# Varying a nanobody against an ArsR family regulator

The starting design was a 122-residue nanobody modelled against an ArsR family transcriptional regulator from Sulfolobaceae.

Target sequence: MDMSATLNKKRKEIEENLEVVYDDDEVTVVIAPEEDELKKVIVDLLKEKPMDVKEIHSVLTNLASDEKIRKALYELAEEGRVIEDRKTKKFVLIGN

Starting nanobody: EVQLLESGGGEVQPGGSLRLSCAASGFTFRDYLMSWYRQAPGKQREWVSVIVYNGYSDYAESVKGRFTISRDNAKNTLYLQMSSLRAEDTAVYYCTSTRSPTIDIDGEADYWGQGTLVTVKP

A model of the two together, with the target as the first chain:
């Protein structure tokens, strides 16, 4: 399976679940995922493969900054749900 | 170079009013979603209000009915009219802009002003 197509499908699923607060012919304004929802989204992405911050951000362009993603990853690590591979800088889900 | 310069902060008694302004430059003002955020001492930044290119606006529940956001696209200026001010409104207020039409209530935006302090005294 093409991993790029899988991640594109996940981006579309994320977009479909966003709250729309304003919509007209020129613009659709949405609410970005809040911190707790961002963690859920990141965990779901990491189920597909280990990813670094840049890879995660490429899926979440315009929905979460690198800094917000990094904060969420560190909180997930503090909770024991992910670990950072120091050599690759990729984050890996800790199995249950 | 993008610049957002806030002004209009100061000290005010409870129940008073202030008008904040934000002069913007370095980007096509109309194309950006404009917002106000605030940060009280010891607290996280919080979203206050947003305004779309055509004047559609929305507000945090804590300020609805008391604050009015507006923009003048010809002058590249964002405003926040604050009325019925309370002690809990004391904070540094930040003008922000984002090209993406996304509200981030956790306090993320593309560009930030340096802030203007509003103090509501007893």
């Amino acid at each position: 399976m093409d991993m790029s197509a899988t991640l594109n499908k996940k981006r579309k699923e994320i977009e479909e679940n966003l709250e729309v607060v304003y919509d007209d012919d020129e613009v659709t304004v949405v609410i970005a995922p809040e911190e707790d929802e961002l963690k859920k989204v990141i965990v779901d992405l990491l189920k597909e493969k280990p990813m670094d911050v840049k890879e995660i951000h490429s899926v979440l362009t315009n929905l979460a900054s690198d800094e917000k993603i990094r904060k969420a990853l560190y909180e997930l690590a503090e909770e024991g749900r992910v670990i950072e591979d120091r050599k690759t800088k990729k984050f890996v889900l800790i199995g249950n | 170079e993008v610049q957002l310069l806030e002004s209009g902060g100061g000290e005010v008694q409870p129940g008073g009013s202030l008008r904040l302004s934000c002069a913007a430059s370095g980007f096509t003002f109309r194309d950006y979603l404009m917002s106000w955020y605030r940060q009280a001492p010891g607290k996280q930044r919080e979203w206050v209000s947003v305004i779309v290119y055509n004047g559609y606006s929305d507000y945090a529940e804590s300020v609805k009915g008391r604050f009015t956001i507006s923009r003048d696209n010809a002058k590249n200026t964002l405003y926040l009219q604050m009325s019925s001010l309370r002690a809990e409104d004391t904070a540094v207020y930040y003008c922000t802009s984002t090209r993406s039409p996304t509200i981030d209530i956790d306090g993320e935006a593309d560009y930030w002003g340096q802030g203007t302090l509003v103090t509501v005294k007893p």

Every structure and change in binding here was computed, not measured. Numbering is sequential along each chain, with no antibody scheme, and residues belong to the binder unless marked as the target's.

The third binding loop, CDR3, lay along a target strand, with Pro101 and Ile103 forming backbone hydrogen bonds to target Val30 and Ala32. Asp104 and Asp106 made salt bridges with target Lys68, in a helix. CDR2 covered target residues between Val21 and Val27, while CDR1 reached target Glu26 and Val29.

## 1. Asp58 to Lys and Ile105 to Tyr

Asp58 in CDR2 had no steady partner, and Ile105 in CDR3 grazed target Glu34. The pair of substitutions improved predicted affinity over the start, and both were carried forward. Lys58 rested against target Val21 and Tyr105 against target Ile31. Either could have helped by covering hydrophobic surface, but their effects were not separated.

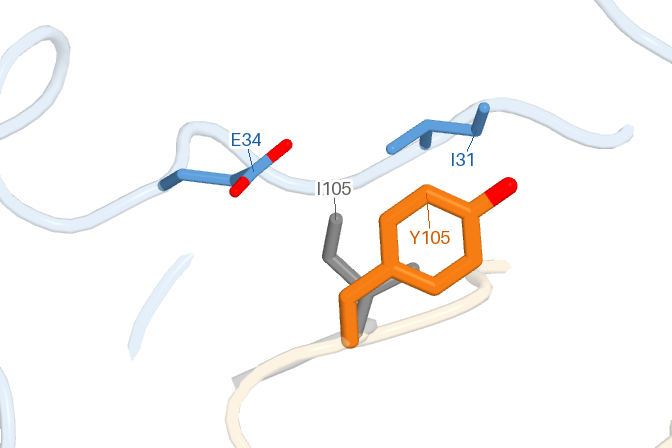
Ile105 to Tyr near target Ile31 and Glu34, with the old side chain gray, the new one orange and target residues blue. Dashes in these pictures mark polar contacts in a single prediction; the text follows the consensus of the predictions, so the two can differ.

## 2. Asn54 to Gly

Asn54 in CDR2 hydrogen-bonded to target Tyr22 and Asp24. With glycine introduced, predicted affinity fell sharply, and design 1 remained the running best. Gly54 made no lasting contact, and Thr102 lost touch with target Val30. Removing the amide probably cost a polar anchor and may have loosened the loop.

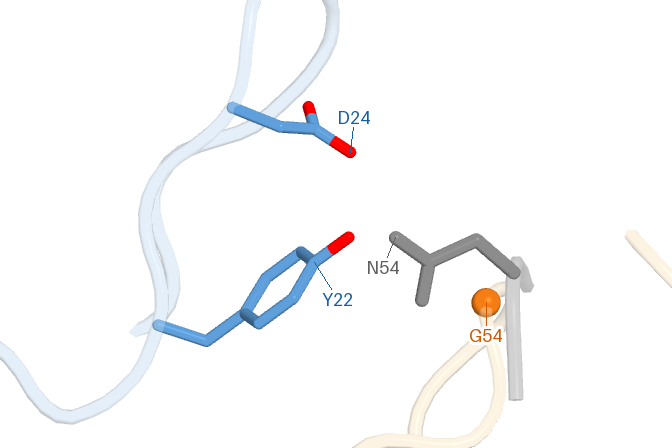
Asn54 to Gly, with target Tyr22 and Asp24.

## 3. Leu33 to Ile and Asp106 to Asn

Leu33 in CDR1 brushed target Val29. Asp106 paired with target Lys68 and bonded to the backbone of target Glu35, though it lay near the like-charged target Glu34. The modelled complex was likely looser than with the running best, so neither substitution was kept.

Ile33 settled against target Val29, while Asn106 still touched target Lys68 but lacked the salt bridge and hydrogen bond. Those losses plausibly outweighed any relief of repulsion, although Ile33 may have shared responsibility.

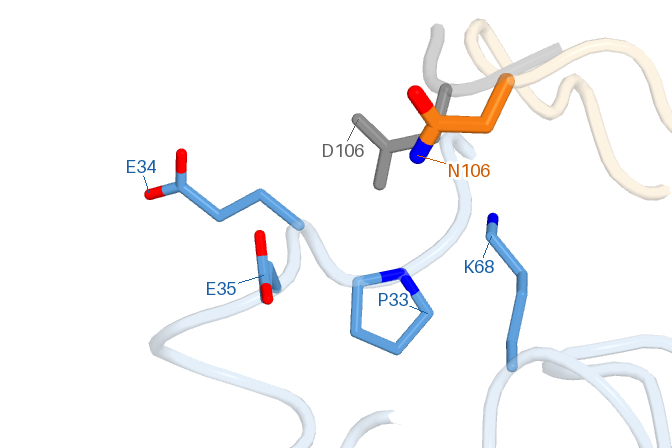
Asp106 to Asn, with target Glu34, Glu35 and Lys68.

## 4. Val52 to Ile

Val52 in CDR2 only just reached target Val27 and Val29. In the isoleucine variant, predicted recognition of the target was better, making it the running best. Ile52 nestled against target Tyr22 and Val29, suggesting that one extra carbon filled a small hydrophobic gap.

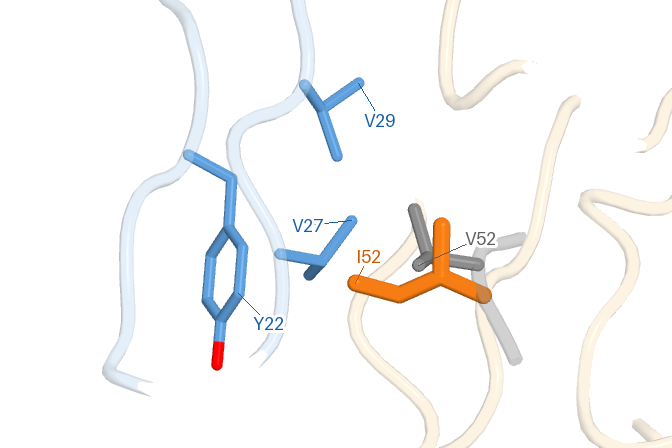
Val52 to Ile, with target Tyr22, Val27 and Val29.

## 5. Tyr56 to Arg

Tyr56 in CDR2 leaned on target Tyr22 and hydrogen-bonded to the backbone of target Val21. The modelled interface after substitution was plausibly less stable, and tyrosine stayed. Arg56 still met target Tyr22 but lacked the backbone bond, and neighbouring contacts rearranged. A flexible, charged chain apparently could not replace a rigid ring with a well-placed hydroxyl.

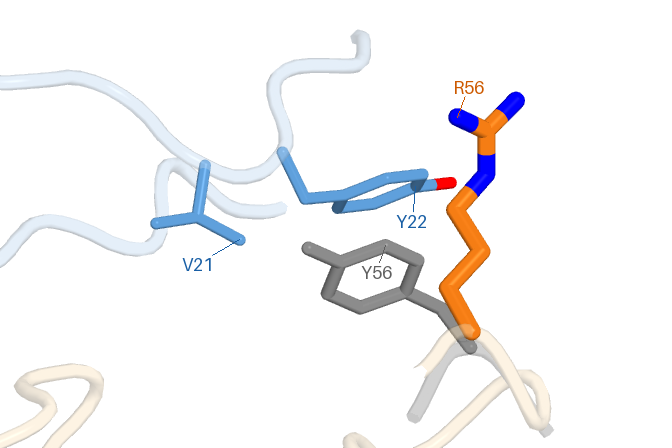
Tyr56 to Arg, with target Val21 and Tyr22.

## 6. Tyr56 to Gln

The same tyrosine, spanning target Val21 and Tyr22, became a smaller, neutral amide. This variant was predicted to engage the target less strongly than the running best did and was set aside. Gln56 merely skimmed target Tyr22 and also missed the backbone bond, again suggesting that tyrosine's shape and reach mattered.

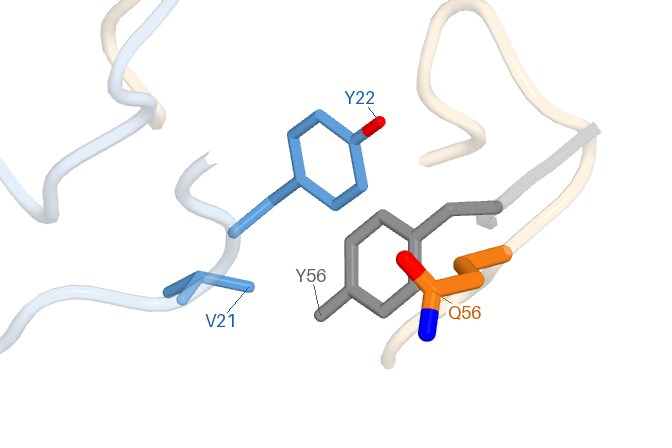
Tyr56 to Gln, with target Val21 and Tyr22.

## 7. Ile103 to Met

Ile103 sat against target Val29 and Ile31 while its backbone paired with target Val30 and Ala32. Predicted affinity declined steeply from the running best, so isoleucine remained. The variant could not be placed reliably, leaving no contacts to interpret. Isoleucine's beta-branching favors extended backbones, so methionine may have supported the pairing less well.

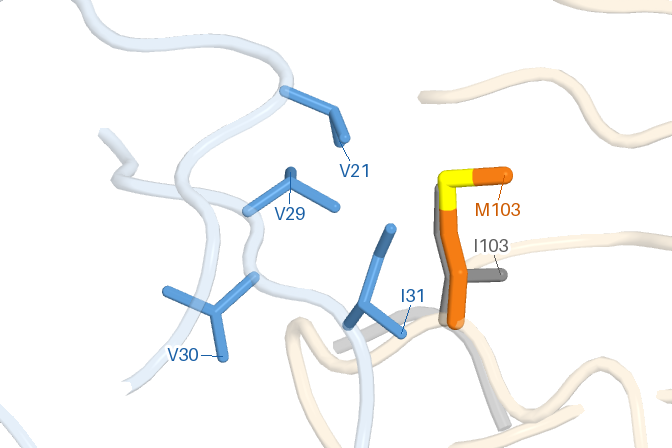
Ile103 to Met, with target Val21, Val29, Val30 and Ile31.

## 8. Asp104 to Leu

Asp104 touched target Ala32 and formed a salt bridge with target Lys68. With leucine introduced, computed affinity dropped greatly, and the substitution was discarded. The binder shifted: Leu104 met target Ala32, Asn62 and Leu63, while Pro101 lost its packing along target Val27 to Val29. Trading a charge pair for hydrophobic contact seemingly pulled CDR3 out of position.

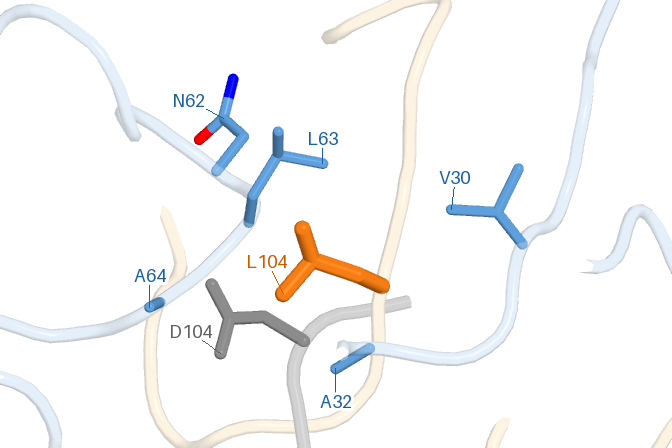
Asp104 to Leu, with the old binder laid onto the new pose near target Ala32, Asn62 and Leu63.

## 9. Arg30 to Val

Arg30 in CDR1 formed a salt bridge with target Glu26. The modelled complex bearing valine was likely about as tight as the running best, which kept arginine. Val30 had no steady partner, so the bridge apparently contributed little, as is common when water competes for charged groups.

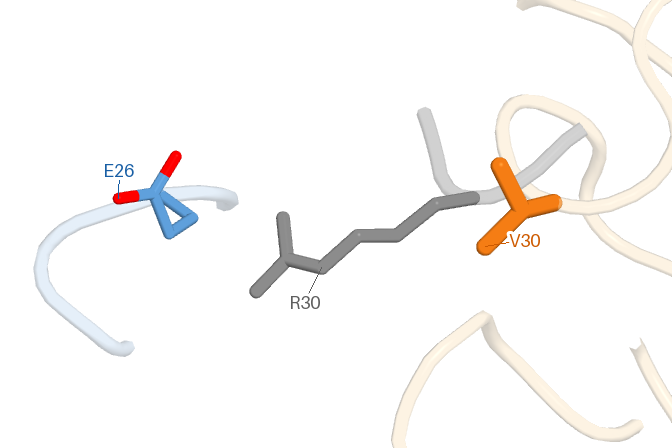
Arg30 to Val, with target Glu26.

## 10. Thr102 to Trp

Thr102 in CDR3 fitted against target Val30 and Ala32. In the tryptophan variant, predicted recognition was far poorer, and threonine was retained. Trp102 kept both contacts and added the target loop from Asn62 to Ala64. The contacts alone did not explain the decline, but the large ring may have crowded the paired backbones.

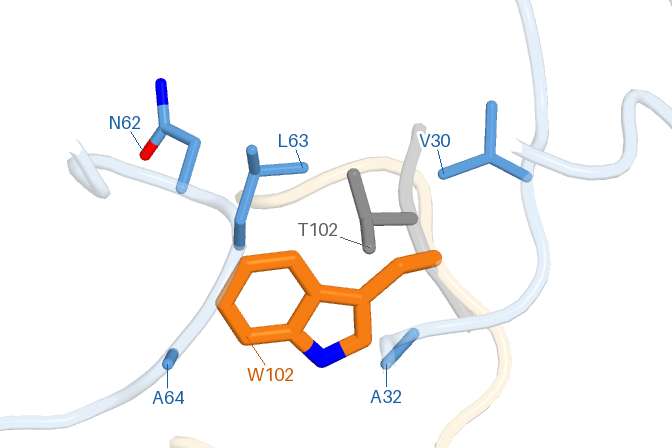
Thr102 to Trp, with target Val30, Ala32 and Asn62 to Ala64.

## 11. Lys58 to Trp

In the running best, Lys58 lightly touched target Ile31. The computed interface with tryptophan was plausibly less stable, so lysine stayed. Trp58 lay against target Val21 and Tyr22, but Tyr56 lost its bond to the target Val21 backbone. The ring probably disturbed the same interaction that designs 5 and 6 had lacked.

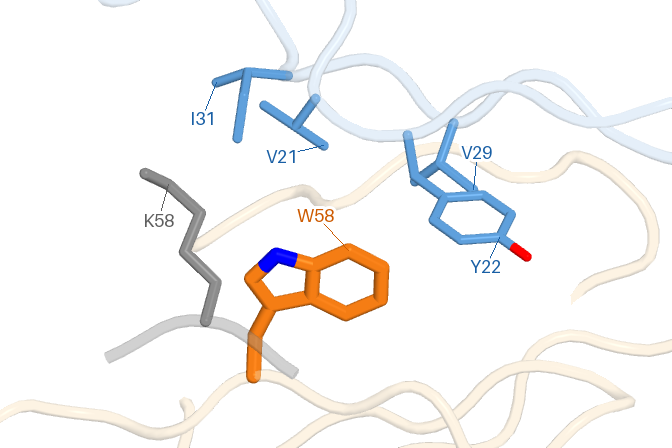
Lys58 to Trp, with target Val21, Tyr22 and Ile31.

## 12. Ile52 to Phe

Ile52 contacted target Tyr22 and Val29. The phenylalanine variant was predicted to engage the target much less strongly than the running best did and was dropped. Phe52 had the same partners, but contacts elsewhere disappeared, including that of Pro101 with target Thr28. A space that suited isoleucine was probably too small for a ring.

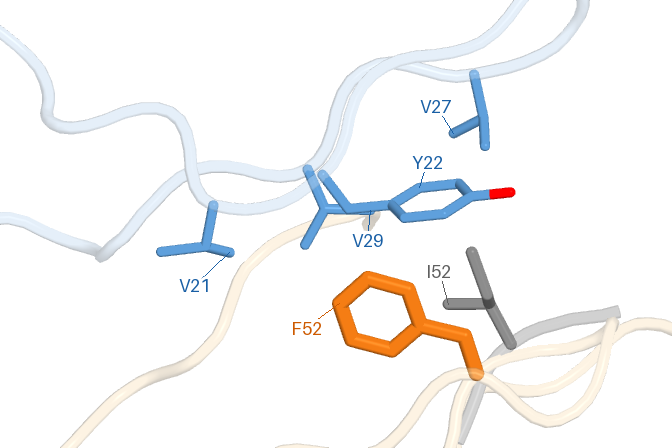
Ile52 to Phe, with target Tyr22, Val27 and Val29.

## 13. Asn54 to Ile

Asn54 now hydrogen-bonded to target Tyr22 alone. Predicted affinity with isoleucine declined from the running best, and asparagine remained. Ile54 found no stable contact, and Tyr53 lost its hold on target Asp24 and Glu26. Since glycine also fared worse, the missing amide was the likeliest common cause.

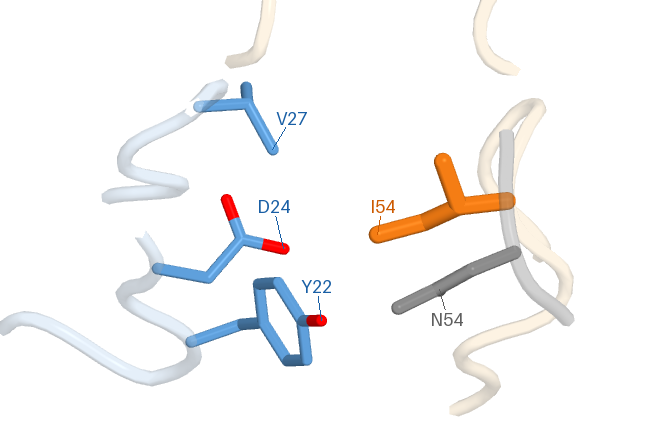
Asn54 to Ile, with target Tyr22, Asp24 and Val27.

## 14. Ser100 to Tyr and Pro101 to Leu

In CDR3, Ser100 touched target Asn62, and Pro101 lay across target Val27, Thr28 and Val29. With both substitutions introduced, expected affinity fell sharply, and neither was kept. Tyr100 still met target Asn62, while Leu101 preserved the backbone bond to target Val30 but lost target Thr28. Losing proline's rigidity and adding bulk at position 100 were both possible causes.

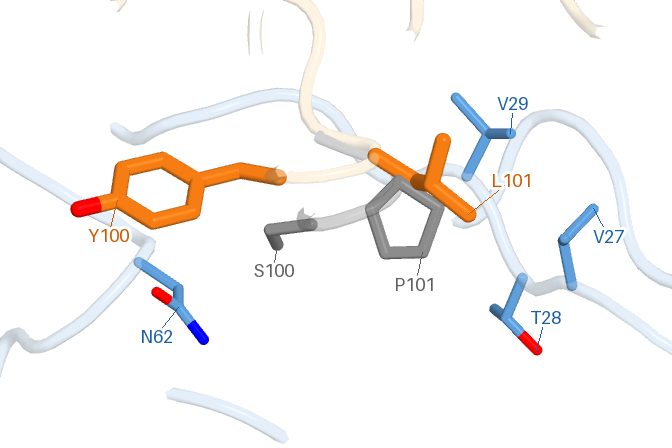
Ser100 to Tyr and Pro101 to Leu, with target Val27, Thr28, Val29 and Asn62.

## 15. Ile52 to Tyr

Ile52, still seated against target Tyr22 and Val29, became tyrosine. The complex was predicted to be far looser than with the running best, so isoleucine stayed. No trustworthy binding arrangement emerged, but the parallel with phenylalanine suggested a size limit here.

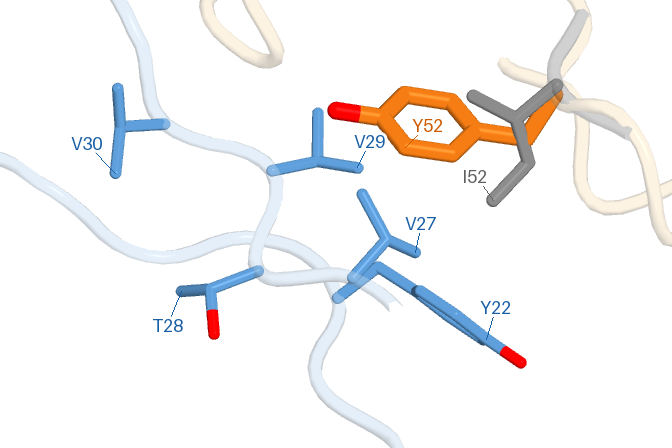
Ile52 to Tyr, with the variant laid onto the earlier design's pose near target Tyr22, Val27 and Val29.

## 16. Glu108 to Asp

Glu108 in CDR3 hydrogen-bonded to target Ser65 and rested against both it and target Lys68. In the aspartate variant, predicted recognition was far better, and this became the running best. Asp108 kept those contacts and added a bond to the backbone of target Ser65. Being one carbon shorter probably positioned the carboxylate better, with less flexibility to lose on binding.

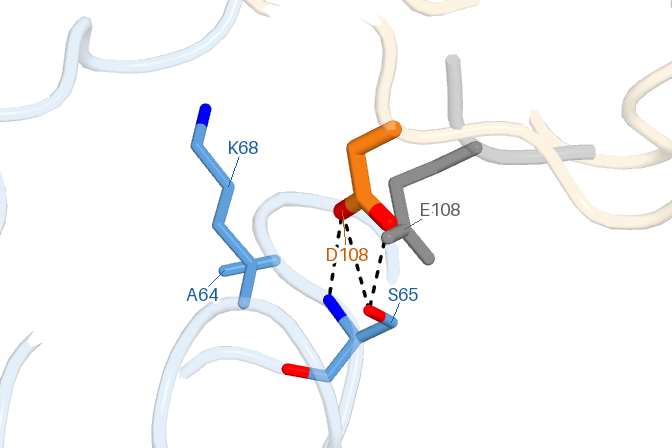
Glu108 to Asp, with target Ala64, Ser65 and Lys68.

## 17. Tyr53 to Ser

Tyr53 in CDR2 hydrogen-bonded to target Asp24 and covered target Glu26 and Val27. The modelled interface with serine was plausibly about as stable as before, and the running best was unchanged. Ser53 made no persistent contact, and the Arg30 salt bridge also disappeared, suggesting that this patch contributed little overall.

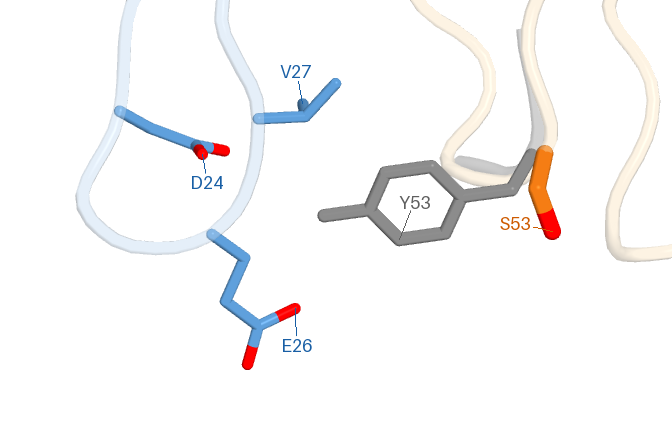
Tyr53 to Ser, with target Asp24, Glu26 and Val27.

## What this target wants from a binder

Design 16 was the best overall, with far better predicted binding than the start and a confidently modelled interface. It carried Val52 to Ile, Asp58 to Lys, Ile105 to Tyr and Glu108 to Asp.

Final nanobody: EVQLLESGGGEVQPGGSLRLSCAASGFTFRDYLMSWYRQAPGKQREWVSVIIYNGYSKYAESVKGRFTISRDNAKNTLYLQMSSLRAEDTAVYYCTSTRSPTIDYDGDADYWGQGTLVTVKP

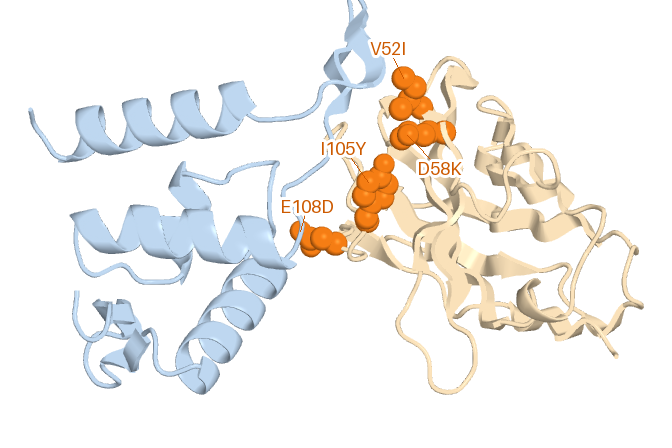
The final complex, with the target pale blue, the binder pale orange and side chains that differ from the start as orange spheres.

The predictions favored a CDR3 paired with the target backbone at Val30 and Ala32, using compact Thr102 and branched Ile103. Ser100 and Pro101 were also preferred, though tested only together. Around target Ser65 and Lys68, they favored short acidic side chains at positions 104, 108 and, less certainly, 106.

In CDR2, they favored medium-sized, aliphatic Ile52, with Asn54 and Tyr56 supplying hydrogen bonds to target Tyr22 and Val21. Lys58 and Tyr105 helped as a pair, whereas Arg30 and Tyr53 each tolerated a smaller replacement.

The predictions argued against aromatic rings at position 52, tryptophan at 58 or 102, and removing the polar anchors at 54, 56 or 104. On this surface, added contacts appeared useful only when the side chain also fitted the available space.